The target was a DUF424 domain-containing protein. Its binding site consisted largely of β-strands, bordered by helices and loops, and mixed hydrophobic with charged side chains.

Target sequence: MAALVNGTTKTLSGSDPMPELLLNERDTAKGRLVSVCDADVLGEEFERGEVSLSIDPAFYDGPTADPQAVLDSLVRCDVANLVGNRAVGLAVEQGLVREESVLEFDGTRHAQLLRM

Starting antibody Fv: VH: QVQLQESGPGLVKPSETLSLTCTVSGGFDTSIAYSWGWIRQPPGKGLEWIGSIYYRGRTLYNPSLKSRVTISVDTSKNQFSLKMNSMTAADTAVYYCARLLVLGPGMLARNPDSVKDYWGQGTLVTVSS VL: QSALTQPPSVSGAPGQRVAISCTGSSANIGLGGGVHWYQQLPRTAPKLLIYGNDKRPSGVPDRFSGSQSGTSASLVITGLQPEDEADYFCQSITIDSFAIVFGTGTKVTVL

Computed backbone of the complex, before any changes:
Amino acid sequence: MAALVNGTTKTLSGSDPMPELLLNERDTAKGRLVSVCDADVLGEEFERGEVSLSIDPAFYDGPTADPQAVLDSLVRCDVANLVGNRAVGLAVEQGLVREESVLEFDGTRHAQLLRM
Amino acid sequence: QVQLQESGPGLVKPSETLSLTCTVSGGFDTSIAYSWGWIRQPPGKGLEWIGSIYYRGRTLYNPSLKSRVTISVDTSKNQFSLKMNSMTAADTAVYYCARLLVLGPGMLARNPDSVKDYWGQGTLVTVSS
Amino acid sequence: QSALTQPPSVSGAPGQRVAISCTGSSANIGLGGGVHWYQQLPRTAPKLLIYGNDKRPSGVPDRFSGSQSGTSASLVITGLQPEDEADYFCQSITIDSFAIVFGTGTKVTVL
Repeated sequence: MAALVNGTTKTLSGSDPMPELLLNERDTAKGRLVSVCDADVLGEEFERGEVSLSIDPAFYDGPTADPQAVLDSLVRCDVANLVGNRAVGLAVEQGLVREESVLEFDGTRHAQLLRM
Repeated sequence: QVQLQESGPGLVKPSETLSLTCTVSGGFDTSIAYSWGWIRQPPGKGLEWIGSIYYRGRTLYNPSLKSRVTISVDTSKNQFSLKMNSMTAADTAVYYCARLLVLGPGMLARNPDSVKDYWGQGTLVTVSS
Repeated sequence: QSALTQPPSVSGAPGQRVAISCTGSSANIGLGGGVHWYQQLPRTAPKLLIYGNDKRPSGVPDRFSGSQSGTSASLVITGLQPEDEADYFCQSITIDSFAIVFGTGTKVTVL
């Protein structure tokens, strides 16, 4: 069962201990770009039909952040990319992302937020 | 297999609204990798994206055109449409409808055999008094 | 100004190699989903030639290849054929607005 830490757990969604959140913030010419992912999906690859989604550390890696820090960053951003059941769930619960815009992959969820 | 065809007027007067329809024979697919969009090309010039309908009906527009463009879909007729208000001579162009491959960060289309864009033949719209 | 910049024209003799550059910024090349390339033959609609920087849809000859480095991408045509005379456009999606952006276009002339 999913009590062990170090790499032993790709556990069932929703019922397991929640992974840490990683928050990456960047300034771009057009505004603030935020990436949020669950720590346990970093570097992984997920599939949906003929499409795959790779969680590239160059794009998603960042310091751990608690949920309030993540929400504060998402409220201020111009664009966000979210991967992971916790990261996406947090944004949907707070009304930052509509559930119908969530992309479901085999083993994770992905969503994008645009404030333009 | 899938074919797109633009329909609508070829001549529009200045300040009037352009209305174009794209008929998608074979119907819309539900792939997250594609969008259904409008692209225009002034004679002798390059391609300009106008806007697209994405998975589950999300619509995005070129920011420079957003204030005067509306894209809508009628799935029962296998059609999507463009309305562009306040036409000027600068809007004279060939207008294409298309199904475009759109991949976000980290996304990859895994099978080259299934990767295919579709474009209509294009329709010239002239804006002239 | 979000256009991707391409040279207006390049030329080569049959059998030669030509390369087309596509220059952008970190917002539209390098971190996103890759650069696509389209071929537009005279009086026809564009057609996807390369996707995701360097991948060919089935049916595209292997003399067409793509690459990306930094904030630039390149399309290379080797063994240039008369039927390759066309306009070529790069395309990306910006990561800071999700907008689809086309390059300025390059006319390839076969001498």

All structures and binding effects were computed, and none was measured. Numbering runs sequentially along each chain; antibody residues are marked heavy or light, and unmarked residues belong to the target. Initially, heavy CDR3 formed backbone hydrogen bonds with E50, S52 and S54, while light CDR3 lay against L33, V79 and L114.

Heavy S114G with light L31Y made predicted binding weaker than in the starting design. Glycine gave up a marginal contact with E50, while tyrosine in light CDR1 rested on F59 as leucine had. These small differences did not explain the decline.

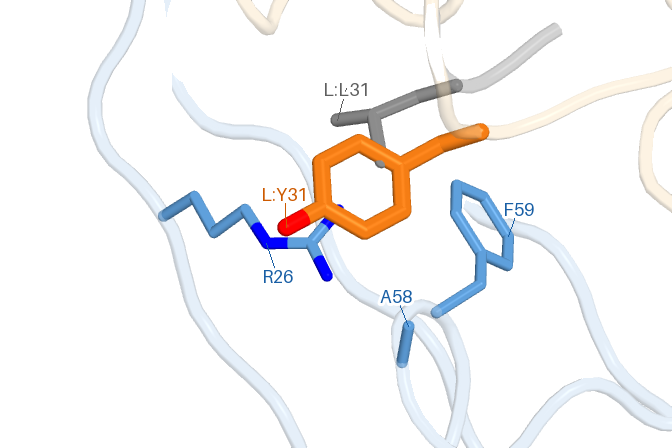
Light L31Y near R26, A58 and F59, with the old side chain in gray, the new one in orange and target residues in blue. The close-ups each come from a single predicted structure, whose polar contacts are dashed; the discussion ignores those that don't recur across predictions.

The variant carrying heavy R56S, G104Y and G106F had lower predicted affinity than the starting design. Tyrosine reached Q112 and phenylalanine reached D56, F59 and Y60, but heavy P105 and light L31 lost F59, and serine lacked arginine's hydrogen bond to the E100 backbone. The added bulk may have displaced useful packing.

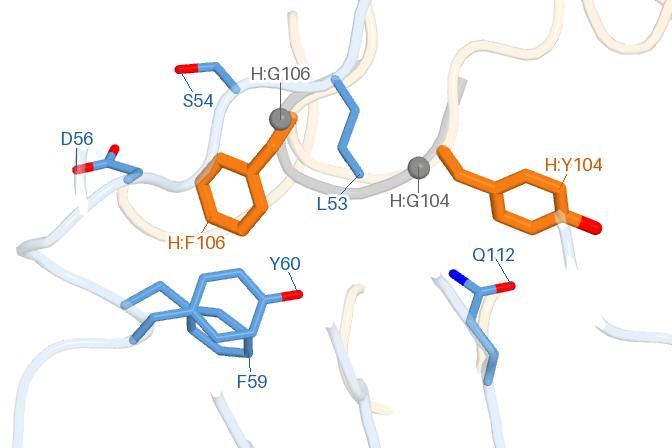
Heavy G106F and G104Y with S54, D56, F59, Y60 and Q112.

For heavy M107Q with light F98H, modelled binding was far lower. Methionine had covered V51, and phenylalanine V79, Q112 and L114. Polar replacements plausibly suited these largely hydrophobic patches poorly, although the new complex could not be modelled reliably.

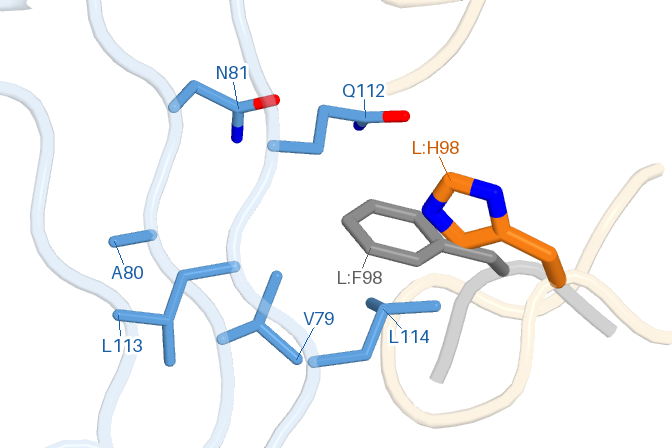
Light F98H with V79, Q112 and L114.

Prediction placed light L31F with light S97N far below the starting design. Phenylalanine only grazed F59, and asparagine, like serine, remained peripheral. Light D96 also lost T28 and light F98 lost V79, suggesting that light CDR3 had been unsettled.

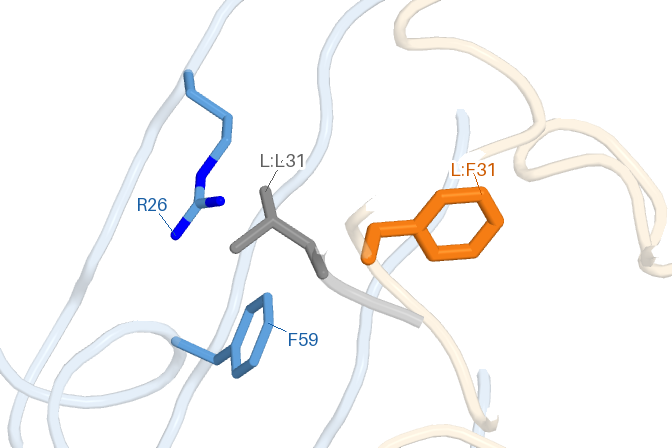
Light L31F with R26 and F59.

Heavy L108K with light T94D strengthened predicted binding, and both substitutions were carried forward. Aspartate formed a salt bridge with K30 where threonine had made no stable contact. Lysine preserved the backbone bond to S52, and heavy R58 gained a hydrogen bond to Q112. The new charge pair was a plausible contributor, although neither substitution was tested alone.

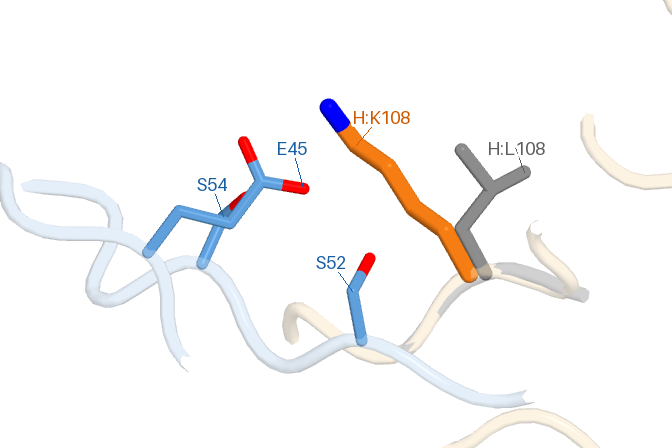
Heavy L108K with E45, S52 and S54.

The variant with light I95L and S97R had far lower computed affinity than the best design so far. Leucine lost isoleucine's packing against L33, arginine merely brushed L114, and framework residue heavy K66 lost its bond to the M116 backbone. Side-chain shape, beyond hydrophobicity, may have mattered beside L33.

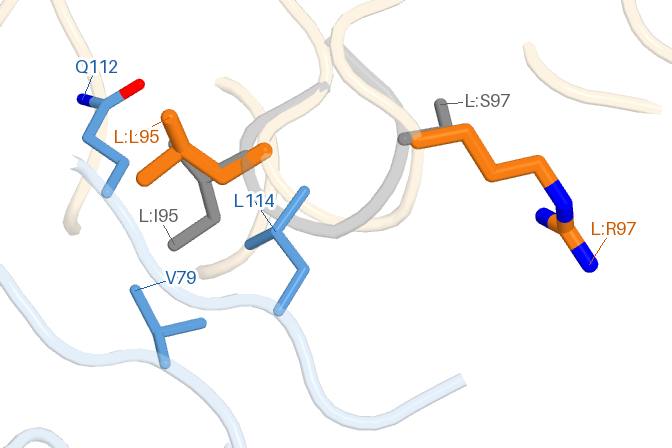
Light I95L and S97R with V79, Q112 and L114, the earlier binder superimposed on the new pose.

For heavy I32V and R56D with light I95V, predicted binding was higher, and this became the best design so far. In heavy CDR2, arginine had by then only skimmed the target, whereas aspartate formed a salt bridge with R98 and hydrogen bonds with R98 and S101, suggesting a better electrostatic match. Heavy Y55 exchanged its bond to R48 for one to the S101 backbone. Heavy V32 kept V51 and L103 but released R48 and F105, while light V95, β-branched like isoleucine, retained L33. The individual contributions could not be separated.

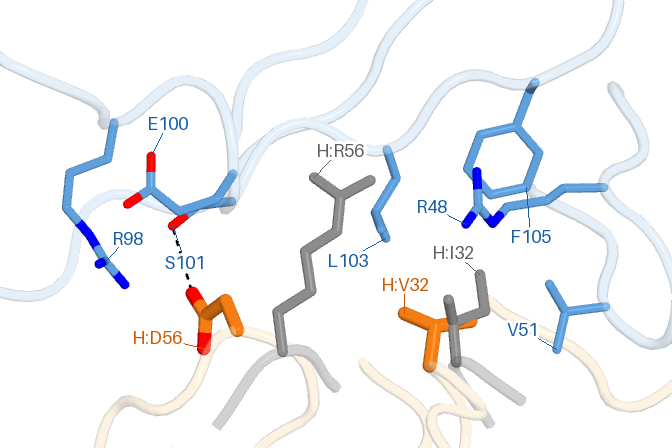
Heavy I32V and R56D with V51, R98, S101 and L103.

Modelling put heavy L60F with heavy G106H far below the best design so far. Phenylalanine met L114 as leucine had, and histidine added contacts with F59 and Y60, yet light V95 lost L33. Accommodating the larger residues may have cost packing elsewhere.

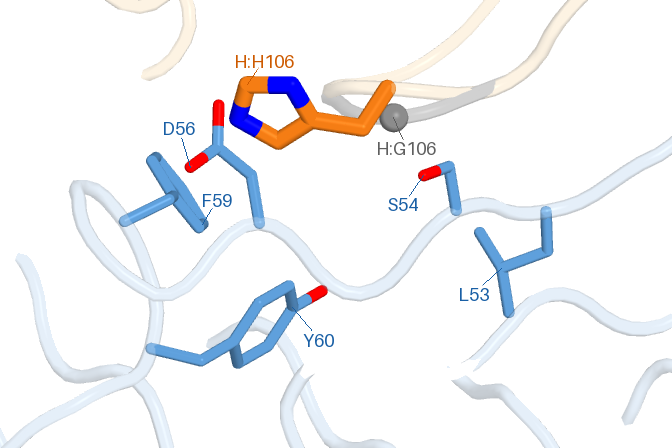
Heavy G106H with S54, F59 and Y60.

Heavy D56L with light V95P made predicted binding much weaker. Leucine still touched S101 but could not reproduce aspartate's polar bonds, and proline left L33. The pose shifted and heavy Y55 lost S101, consistent with both regions helping to position the antibody.

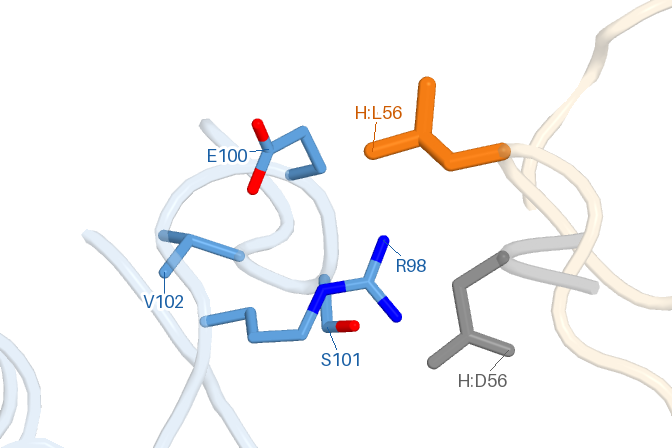
Heavy D56L with R98, E100 and S101.

The variant combining heavy M107F and light D96A had higher predicted affinity and became the best design so far. Methionine had rested on V51, whereas phenylalanine also engaged L53, L103, F105 and H110, apparently filling a largely hydrophobic pocket. Alanine stayed against T28 but gave up aspartate's hydrogen bond there and its contact with K30. The aromatic packing offered a likely explanation, but the gain belonged to the pair.

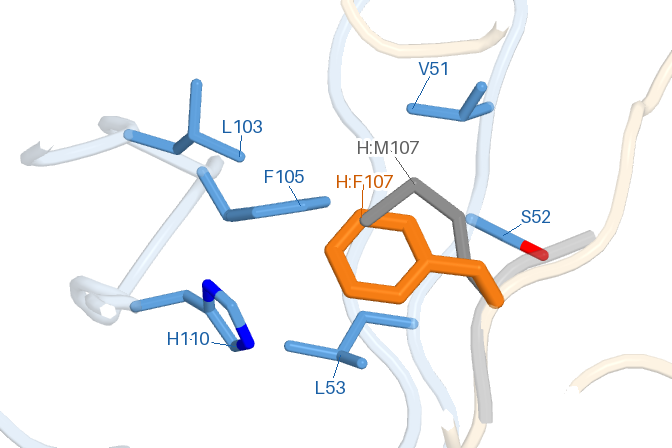
Heavy M107F with V51, L53, L103, F105 and H110.

For heavy R58P and G106F, computed binding was far lower. Proline lost arginine's bond to the Q112 backbone and most of its contact with L114, and nearby heavy Y55 released S101 and L103. Phenylalanine added packing against F59, Y60 and N81, which apparently could not offset the disturbance of heavy CDR2.

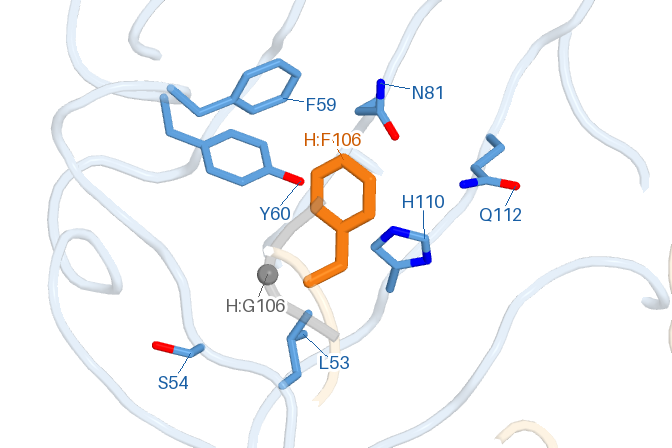
Heavy G106F with F59, Y60 and N81.

Prediction ranked heavy G106L with light A96G and F98G far below the best design so far. Leucine gained L53, F59, Y60 and N81, while heavy F107 lost V51. The glycines gave up packing on T28, Q112 and L114 for glancing contacts, and may also have loosened light CDR3.

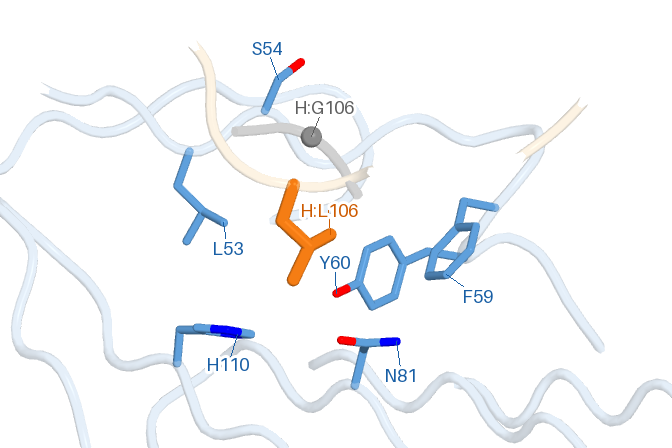
Heavy G106L with L53, F59, Y60 and N81.

Heavy D56G and G106L together greatly weakened predicted binding. Glycine lost the hydrogen bond to S101, while leucine lay against N81, H110 and Q112 without the backbone bond to S54. Heavy F107 also lost L103, suggesting that heavy CDR3 had been displaced.

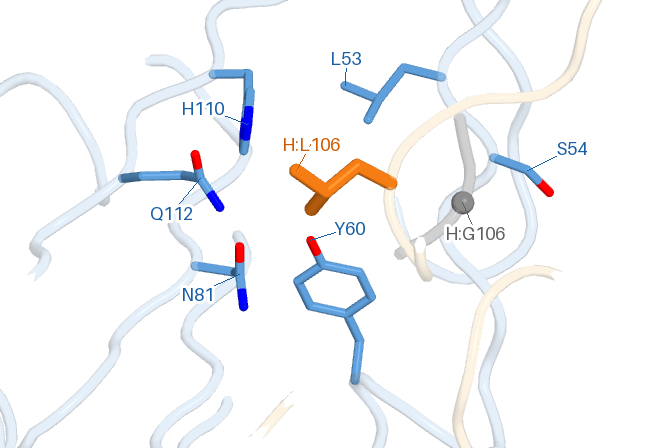
Heavy G106L with S54, N81, H110 and Q112.

The variant with heavy R58I and R110K had predicted affinity similar to the best design so far and was not retained. Lysine reproduced arginine's contacts, including the E47 salt bridge, as expected of a conserved charge. Isoleucine traded Q112 and L114 for packing against R98 and M116.

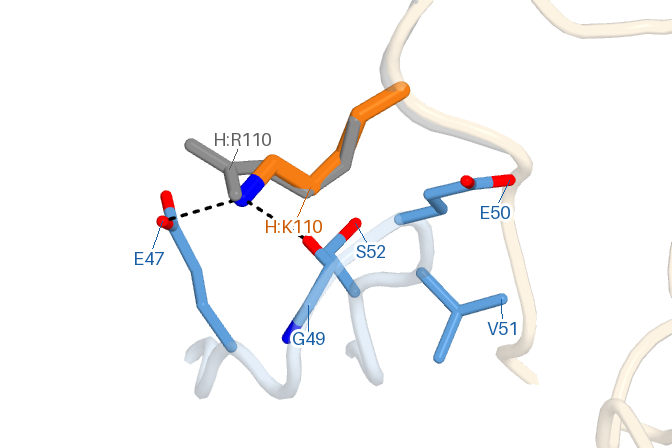
Heavy R110K with E47, G49, E50, V51 and S52.

The best design overall combined heavy I32V, R56D, M107F and L108K with light T94D, I95V and D96A. It was predicted to bind far better than the starting antibody, with a confidently modelled interface.

Final sequence: VH: QVQLQESGPGLVKPSETLSLTCTVSGGFDTSVAYSWGWIRQPPGKGLEWIGSIYYDGRTLYNPSLKSRVTISVDTSKNQFSLKMNSMTAADTAVYYCARLLVLGPGFKARNPDSVKDYWGQGTLVTVSS VL: QSALTQPPSVSGAPGQRVAISCTGSSANIGLGGGVHWYQQLPRTAPKLLIYGNDKRPSGVPDRFSGSQSGTSASLVITGLQPEDEADYFCQSIDVASFAIVFGTGTKVTVL

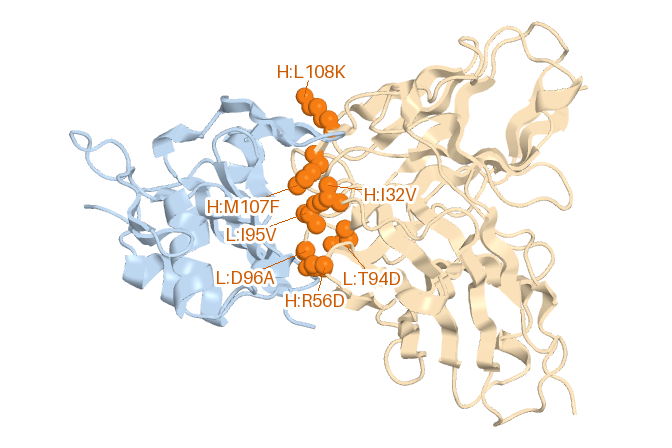
The final complex, with the target in pale blue, the binder in pale orange and side chains differing from the start as orange spheres.

Because substitutions always came in groups, preferences at single positions remained inferences. The predictions favored a heavy CDR3 whose backbone paired with E50, S52 and S54, with an aromatic residue at heavy 107 against L53, L103 and F105, and a positive charge at heavy 110 beside E47. Around this core, they favored aspartate at light 94 opposite K30, and aspartate at heavy 56 bonded to S101, although its R98 salt bridge did not persist. Favored packing came from heavy V32 and Y55 on L103, light L31 on F59, a β-branched residue at light 95 on L33, and light F98 on Q112 and L114.

The predictions disfavored designs with aromatic residues at light 31, larger residues at light 97, or polar replacements at heavy 107 and light 98. Most consistently, they favored keeping glycine at heavy 106: every design that enlarged it was predicted to bind more weakly, despite the new contacts its side chain made.